A lysine on the target, a DUF3617 family protein from Pseudovibrio, marked the site studied here, forming salt bridges with a cluster of aspartates on an antibody Fv. All structures and binding effects described below were computed, and would require confirmation by experiment.

Target sequence: MKLRQTTFMCMFFSTFAFLVSAAQAQTACEVRKSEMAELGDWENPKARLKELSQIEVEGQCLDGQLVVRARAFTSCSPRDCKWGWAPGQLSFSGVLTFRFGGFFKAQHIELRPMGERIQAYVRTENHDPTIPNKTRSYILVRQ

Starting Fv: VH: QITLKESGPTLVKPTQTLTLTCTVSGFSLTGFDVHWIRQPPGKALEWLGVIYSFGITLYNAAFMSRLTITKDNSKNQVVLTMNNMDPVDTATYYCARSLYSGNYFAYWGQGTLVTVSS VL: DIQMTQSPSSLSASVGDRVTITCKASQDISDDLAWYQQKPGKAPKLLIYDAKKRHTGVPDRFSGSGYGTDFTFTISSLQPEDIATYFCQQFYSFTYTFGQGTKLEIK

This is the structural model for those sequences.
């Protein structure tokens, strides 16, 4: 009677396949993270008052899923004004974007890598529809 | 007036699946993230996870194997599903919204106590 | 995960006293810290965010300070309605964590 060997092999295969699949997902995520050019700390060396001065972009693999977030700063006195962390998403065209909500307006940032630099495309959308949206572009360098 | 309200069963047996609904008003789920946080009796708050305004989820690693958060923007509802409940999961469950982009919680539901026992 | 350790775990003080509660993070979290007040049977109420910024409507007797790993929450002149448990929360990492709380009582 070989029933015990068959049962043992089925349970062993299930357990082994699950463990390998989870490890493969995490490894694949870490590779994708390592290839993401947008990650890191970026500064605008020419920032004037109220202009984007810095963006920090972080990624983490959480159970095989790559999660990205960014934190942005504008030039303020005596210290830069901090926007809180916002989660990142990829647009249909694969561009990394972030939405920073506020009481009066929302700020949308698109990041476009340019070799050792990055372009930050910032669109301000006022909650008051009578105020036109504004867009500005900044070239940032790694800190 | 921004409000969040948790609803669902208050008693669950071990191994059963918990489903809680957070009904929101005064804001759109397309503009703000909603978090789930729990508090075991007499213990610290535990962050469970978030569903972002654009629909992506992030879970606390300690719970992610049995936790699902979904939403229906048109119904103003965010749903927590937690499988394989255990007596240690007895807690008050809250849904919460951040102030702005966010990471700290300015608006909380009243909470609902979920007891897990035979 | 980033562990948040509060001190003291409980505190008894008189009306008018200056009260100080500390929160220590297990790693540098810059100023990504919030403070909450929680009364029995109620949800937490946000008091302080970004370590030192008061939320709208929070009385100015509540303040926060700190950067990095060591943070302080202060009530400059304790009022009877301030009886509550107070919690810190870090939002530096992707997984948010809370301090164990400090229970504040009036003598």

Binder residues are labeled VH or VL and numbered sequentially along each chain. In the starting model, the lysine, target Lys82, paired with VL Asp31, Asp32 and Asp50, while the CDR-L3 backbone hydrogen-bonded to target Arg69. CDR-H2 covered target Leu62, Val67, Pro87 and Gln89, and CDR-H3 lay along target Phe100 to Phe103. Each mutant was built on and compared with the working design, the best sequence up to that point.

Mutant: VL p.Phe91Arg + p.Tyr96Phe; predicted classification: affinity-reducing. Both original CDR-L3 residues had grazed target Arg69, and VL Phe91 also target Trp85. The mutant could not be placed reliably. A new positive charge near target Arg69 may have been unfavorable, but its effect was not separated from the loss of the tyrosine hydroxyl.

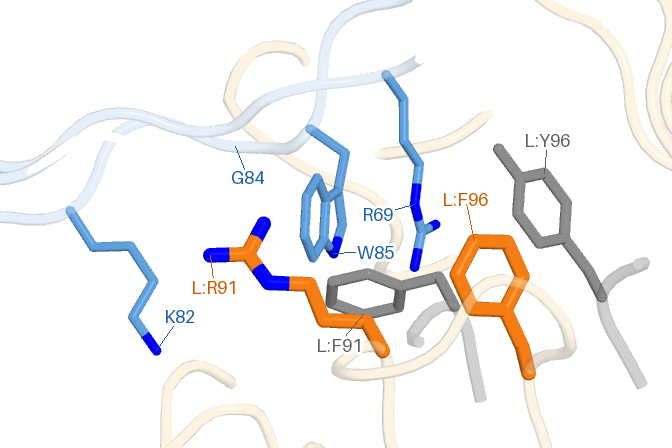
VL p.Phe91Arg + p.Tyr96Phe, with old side chains in gray, new ones in orange, and target Arg69, Lys82, Gly84 and Trp85 in blue. Here and below, any dashes link polar atoms that lie close in one sampled model; only those that persist from model to model count as bonds in the text.

When VH p.Phe54Asp was modeled, the complex was destabilized. The CDR-H2 phenylalanine had rested against target Pro87 and Gln89. No dependable structure emerged, but a short, charged side chain would presumably be a poor substitute for an aromatic face against proline.

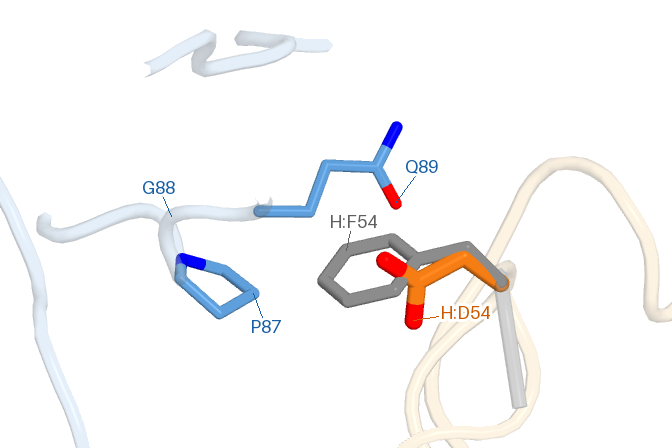
VH p.Phe54Asp, overlaid on the working design's pose, beside target Pro87, Gly88 and Gln89.

Once VH p.Asn103Val was in the sequence, predicted affinity was lower. This CDR-H3 asparagine had only brushed target Trp85, and the mutant's orientation was uncertain, so the contacts did not explain the loss.

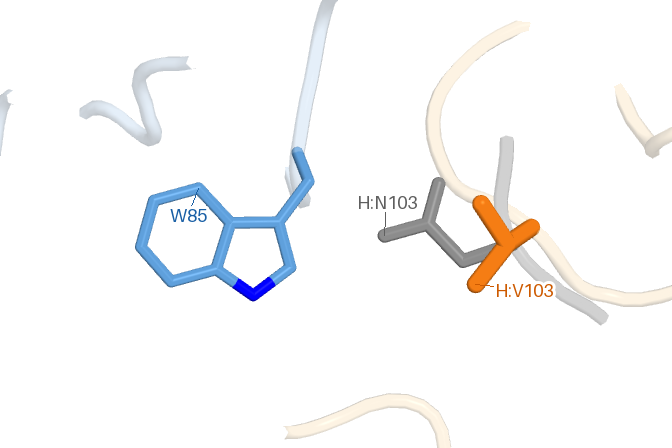
VH p.Asn103Val beside target Trp85.

Mutant: VH p.Asn103Ile; predicted classification: strongly affinity-reducing. Again, no reliable complex was obtained. Valine and isoleucine are both nonpolar and β-branched, so the position near target Trp85 may have needed asparagine's polarity or the loop shape it allowed.

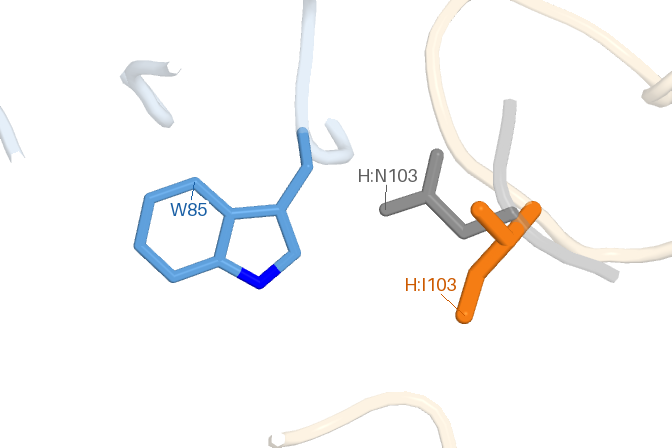
VH p.Asn103Ile beside target Trp85.

When VH p.Tyr52Trp + p.Asn103Ser was modeled, the complex was destabilized. VH Tyr52 in CDR-H2 had lain against target Pro87, and the mutant's binding mode was unresolved. The bulkier ring, the loss of VH Asn103, or both could have been responsible. The starting Fv remained the working design.

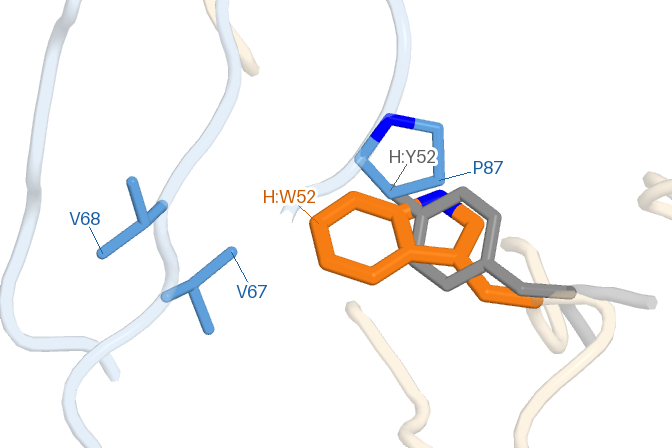
VH p.Tyr52Trp with target Val67, Val68 and Pro87.

Once VH p.Leu58Val was in the sequence, predicted affinity was much higher. Leucine at this CDR-H2 position had touched target Leu62 and Val67, whereas valine reached only Val67. The contacts alone did not account for the gain, although a shorter hydrophobic side chain may have let the loop settle more easily against these strands. The mutation was carried forward.

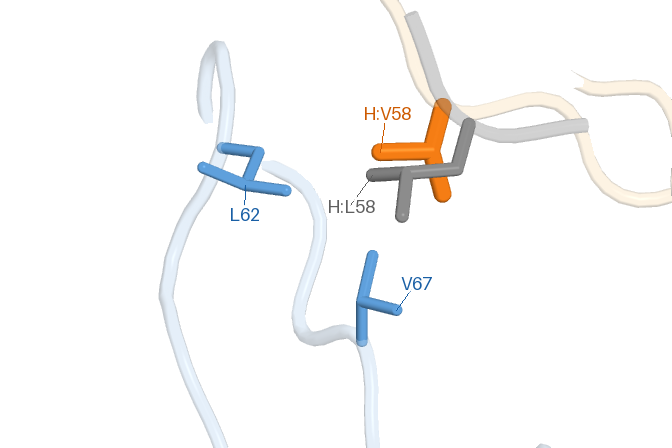
VH p.Leu58Val with target Leu62 and Val67.

Mutant: VH p.Phe54Met + VL p.Ser30Phe; predicted classification: strongly affinity-reducing. Methionine still met target Pro87 and Gln89, but the hydrogen bond from VL Ser30 in CDR-L1 to target Arg71 disappeared, and the new phenylalanine found no stable partner. The Fv also shifted, separating VH Tyr100 from target Gly101 and VH Ser101 from target Phe100, and breaking the hydrogen bond between VL Asp32 and target Trp85. Neither mutation could be blamed alone.

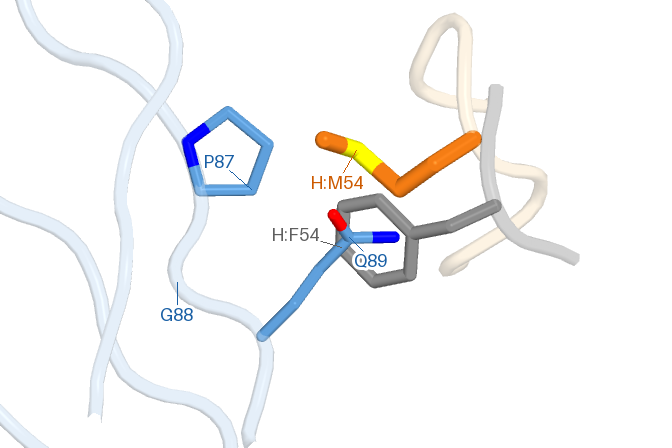
VH p.Phe54Met with target Pro87, Gly88 and Gln89.

When VL p.Ser30Glu + p.Tyr92Asn was modeled, the complex was stabilized. Glutamate replaced the serine's hydrogen bond to target Arg71 with a salt bridge. VL Asn92 kept the hydrogen bond to target Arg69, which used the binder's backbone and so did not require tyrosine, and VL Phe94 gained contact with target Val68. Charge pairing was a plausible contributor, though the mutations were not tested separately. Both entered the working design.

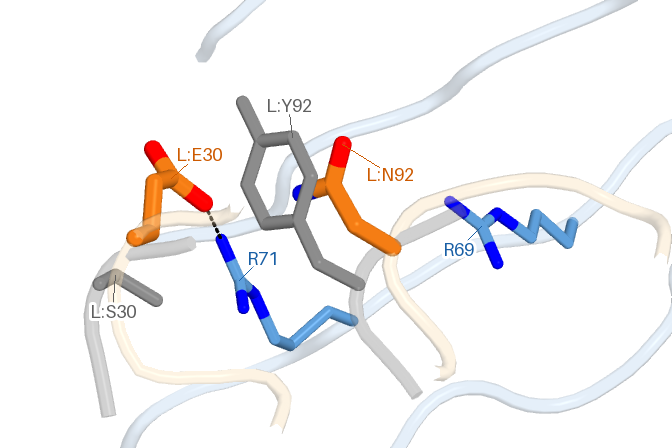
VL p.Ser30Glu + p.Tyr92Asn with target Arg69 and Arg71.

Once VL p.Glu30Asp was in the sequence, predicted affinity was essentially unchanged. The shorter acid still formed the salt bridge with target Arg71, suggesting that charge mattered more than reach. VL Glu30 was retained.

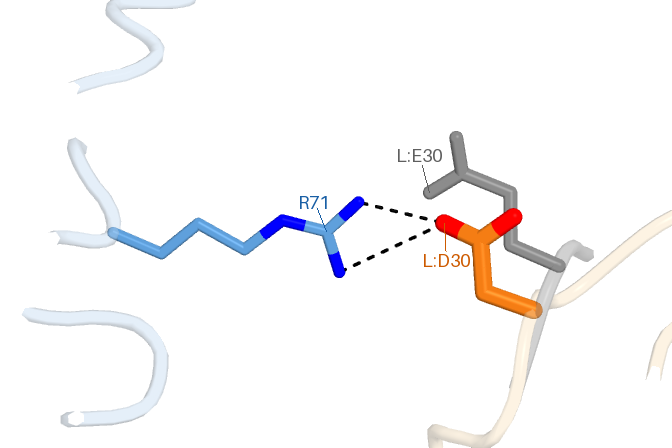
VL p.Glu30Asp beside target Arg71.

Mutant: VH p.Tyr52Met; predicted classification: strongly affinity-reducing. In the working design, the tyrosine spanned target Val67 and Pro87, whereas the mutant gave no trustworthy arrangement. Flexible methionine may have lacked the flat shape needed there. The earlier tryptophan mutant, though confounded by a second mutation, was also consistent with a specific fit for tyrosine.

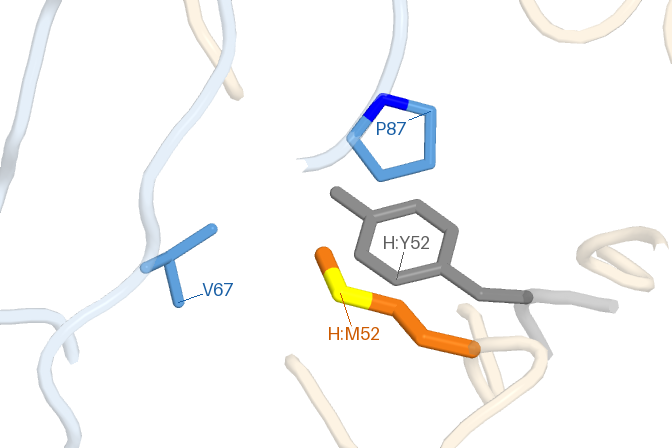
VH p.Tyr52Met with target Val67 and Pro87.

When VH p.Tyr100Phe was modeled, the complex was largely unaffected. Either CDR-H3 ring lay across target Gly101, Gly102 and Phe103, where the glycines leave backbone accessible to a flat side chain. The hydroxyl therefore appeared dispensable, but with no gain from its removal, tyrosine stayed.

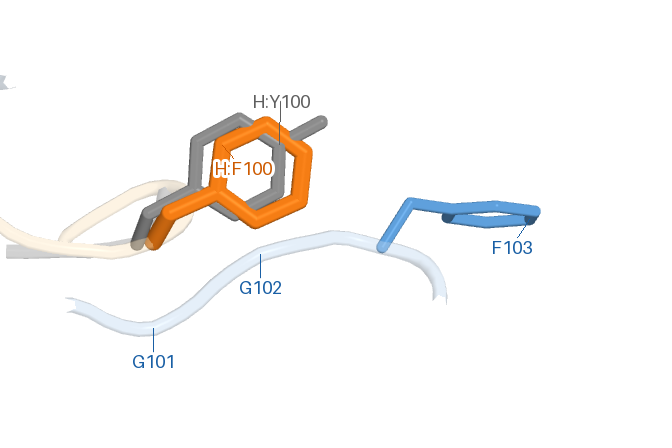
VH p.Tyr100Phe with target Gly101, Gly102 and Phe103.

Once VL p.Phe94Leu was in the sequence, predicted affinity was much lower. The CDR-L3 phenylalanine had covered target Glu58 to Gln60 on one strand and Val67 to Arg69 on another, of which leucine retained only Gln60 and Arg69. VH Tyr52 also parted from target Val67, and hydrogen bonds from the VH Thr57 backbone to target Gln65 and from VL Asp32 to target Trp85 were lost. The broad ring thus seemed to help seat both chains.

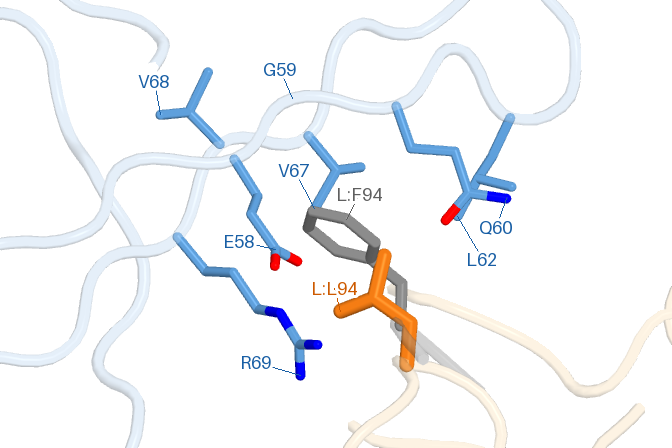
VL p.Phe94Leu with target Glu58 to Gln60, Leu62 and Val67 to Arg69.

Mutant: VL p.Glu30Tyr; predicted classification: strongly affinity-reducing. The salt bridge with target Arg71 gave way to a glancing contact, and new packing between VH Asn103 and target Trp85 did not compensate. This single mutation supported a role for the negative charge, although the ring's bulk may also have hurt.

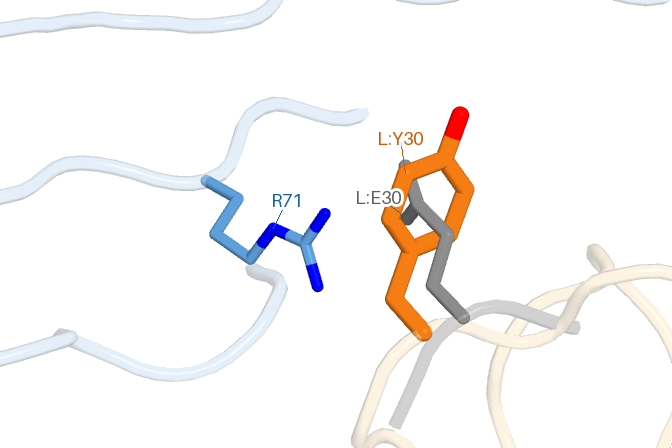
VL p.Glu30Tyr beside target Arg71.

When VH p.Gly31Leu was modeled, the complex was stabilized. This CDR-H1 glycine, hydrogen-bonded to target Arg99 in the starting model, scarcely reached it in the working design. Leucine restored the backbone hydrogen bond and added packing against the arginine, probably exploiting the nonpolar stretch of its long side chain. The mutation joined the working design.

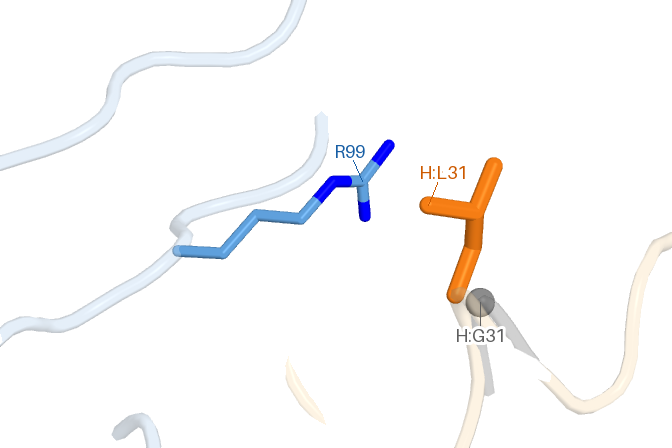
VH p.Gly31Leu beside target Arg99.

Once VL p.Glu30Asp was in this updated sequence, predicted affinity was about the same. Glutamate now sat close to the like-charged target Glu56. Aspartate avoided that approach and kept the salt bridge with target Arg71, but any relief of repulsion brought no clear benefit, and glutamate remained.

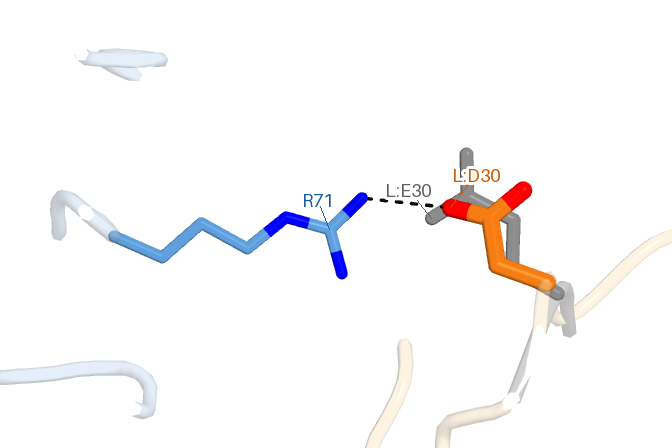
VL p.Glu30Asp with target Arg71.

The best design overall carried VH p.Gly31Leu + p.Leu58Val and VL p.Ser30Glu + p.Tyr92Asn. It was predicted to bind much better than the starting Fv, and its interface was modeled with confidence.

Final Fv: VH: QITLKESGPTLVKPTQTLTLTCTVSGFSLTLFDVHWIRQPPGKALEWLGVIYSFGITVYNAAFMSRLTITKDNSKNQVVLTMNNMDPVDTATYYCARSLYSGNYFAYWGQGTLVTVSS VL: DIQMTQSPSSLSASVGDRVTITCKASQDIEDDLAWYQQKPGKAPKLLIYDAKKRHTGVPDRFSGSGYGTDFTFTISSLQPEDIATYFCQQFNSFTYTFGQGTKLEIK

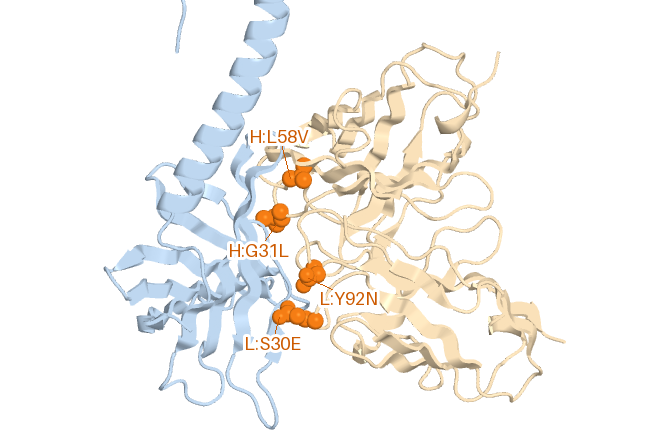
The whole final complex, with the target in pale blue, the binder in pale orange and side chains that differ from the start as orange spheres.

Taken together, the predictions favored acidic residues facing the target's basic patch: glutamate or aspartate at VL 30 for target Arg71, alongside the aspartates at VL 31, 32 and 50 around target Lys82, which were never varied. Target Arg69 was held by the backbone of VL 91 to 93. Elsewhere, the models favored aromatic rings: VL Phe94 across the target's strands, VH Tyr52 and Phe54 around target Pro87, and tyrosine or phenylalanine at VH 100 over target Gly101 to Phe103. Aliphatic size depended on position, with compact valine preferred at VH 58 against target Val67, and leucine at VH 31 against target Arg99.

The predictions argued against replacing the rings at VH 52 or VL 94 with aliphatic side chains, placing an acid at VH 54, putting an aromatic residue at VL 30, or exchanging VH Asn103 for a β-branched hydrophobic residue. Arginine at VL 91, tryptophan at VH 52 and methionine at VH 54 were disfavored with less certainty, because each was modeled only alongside another mutation.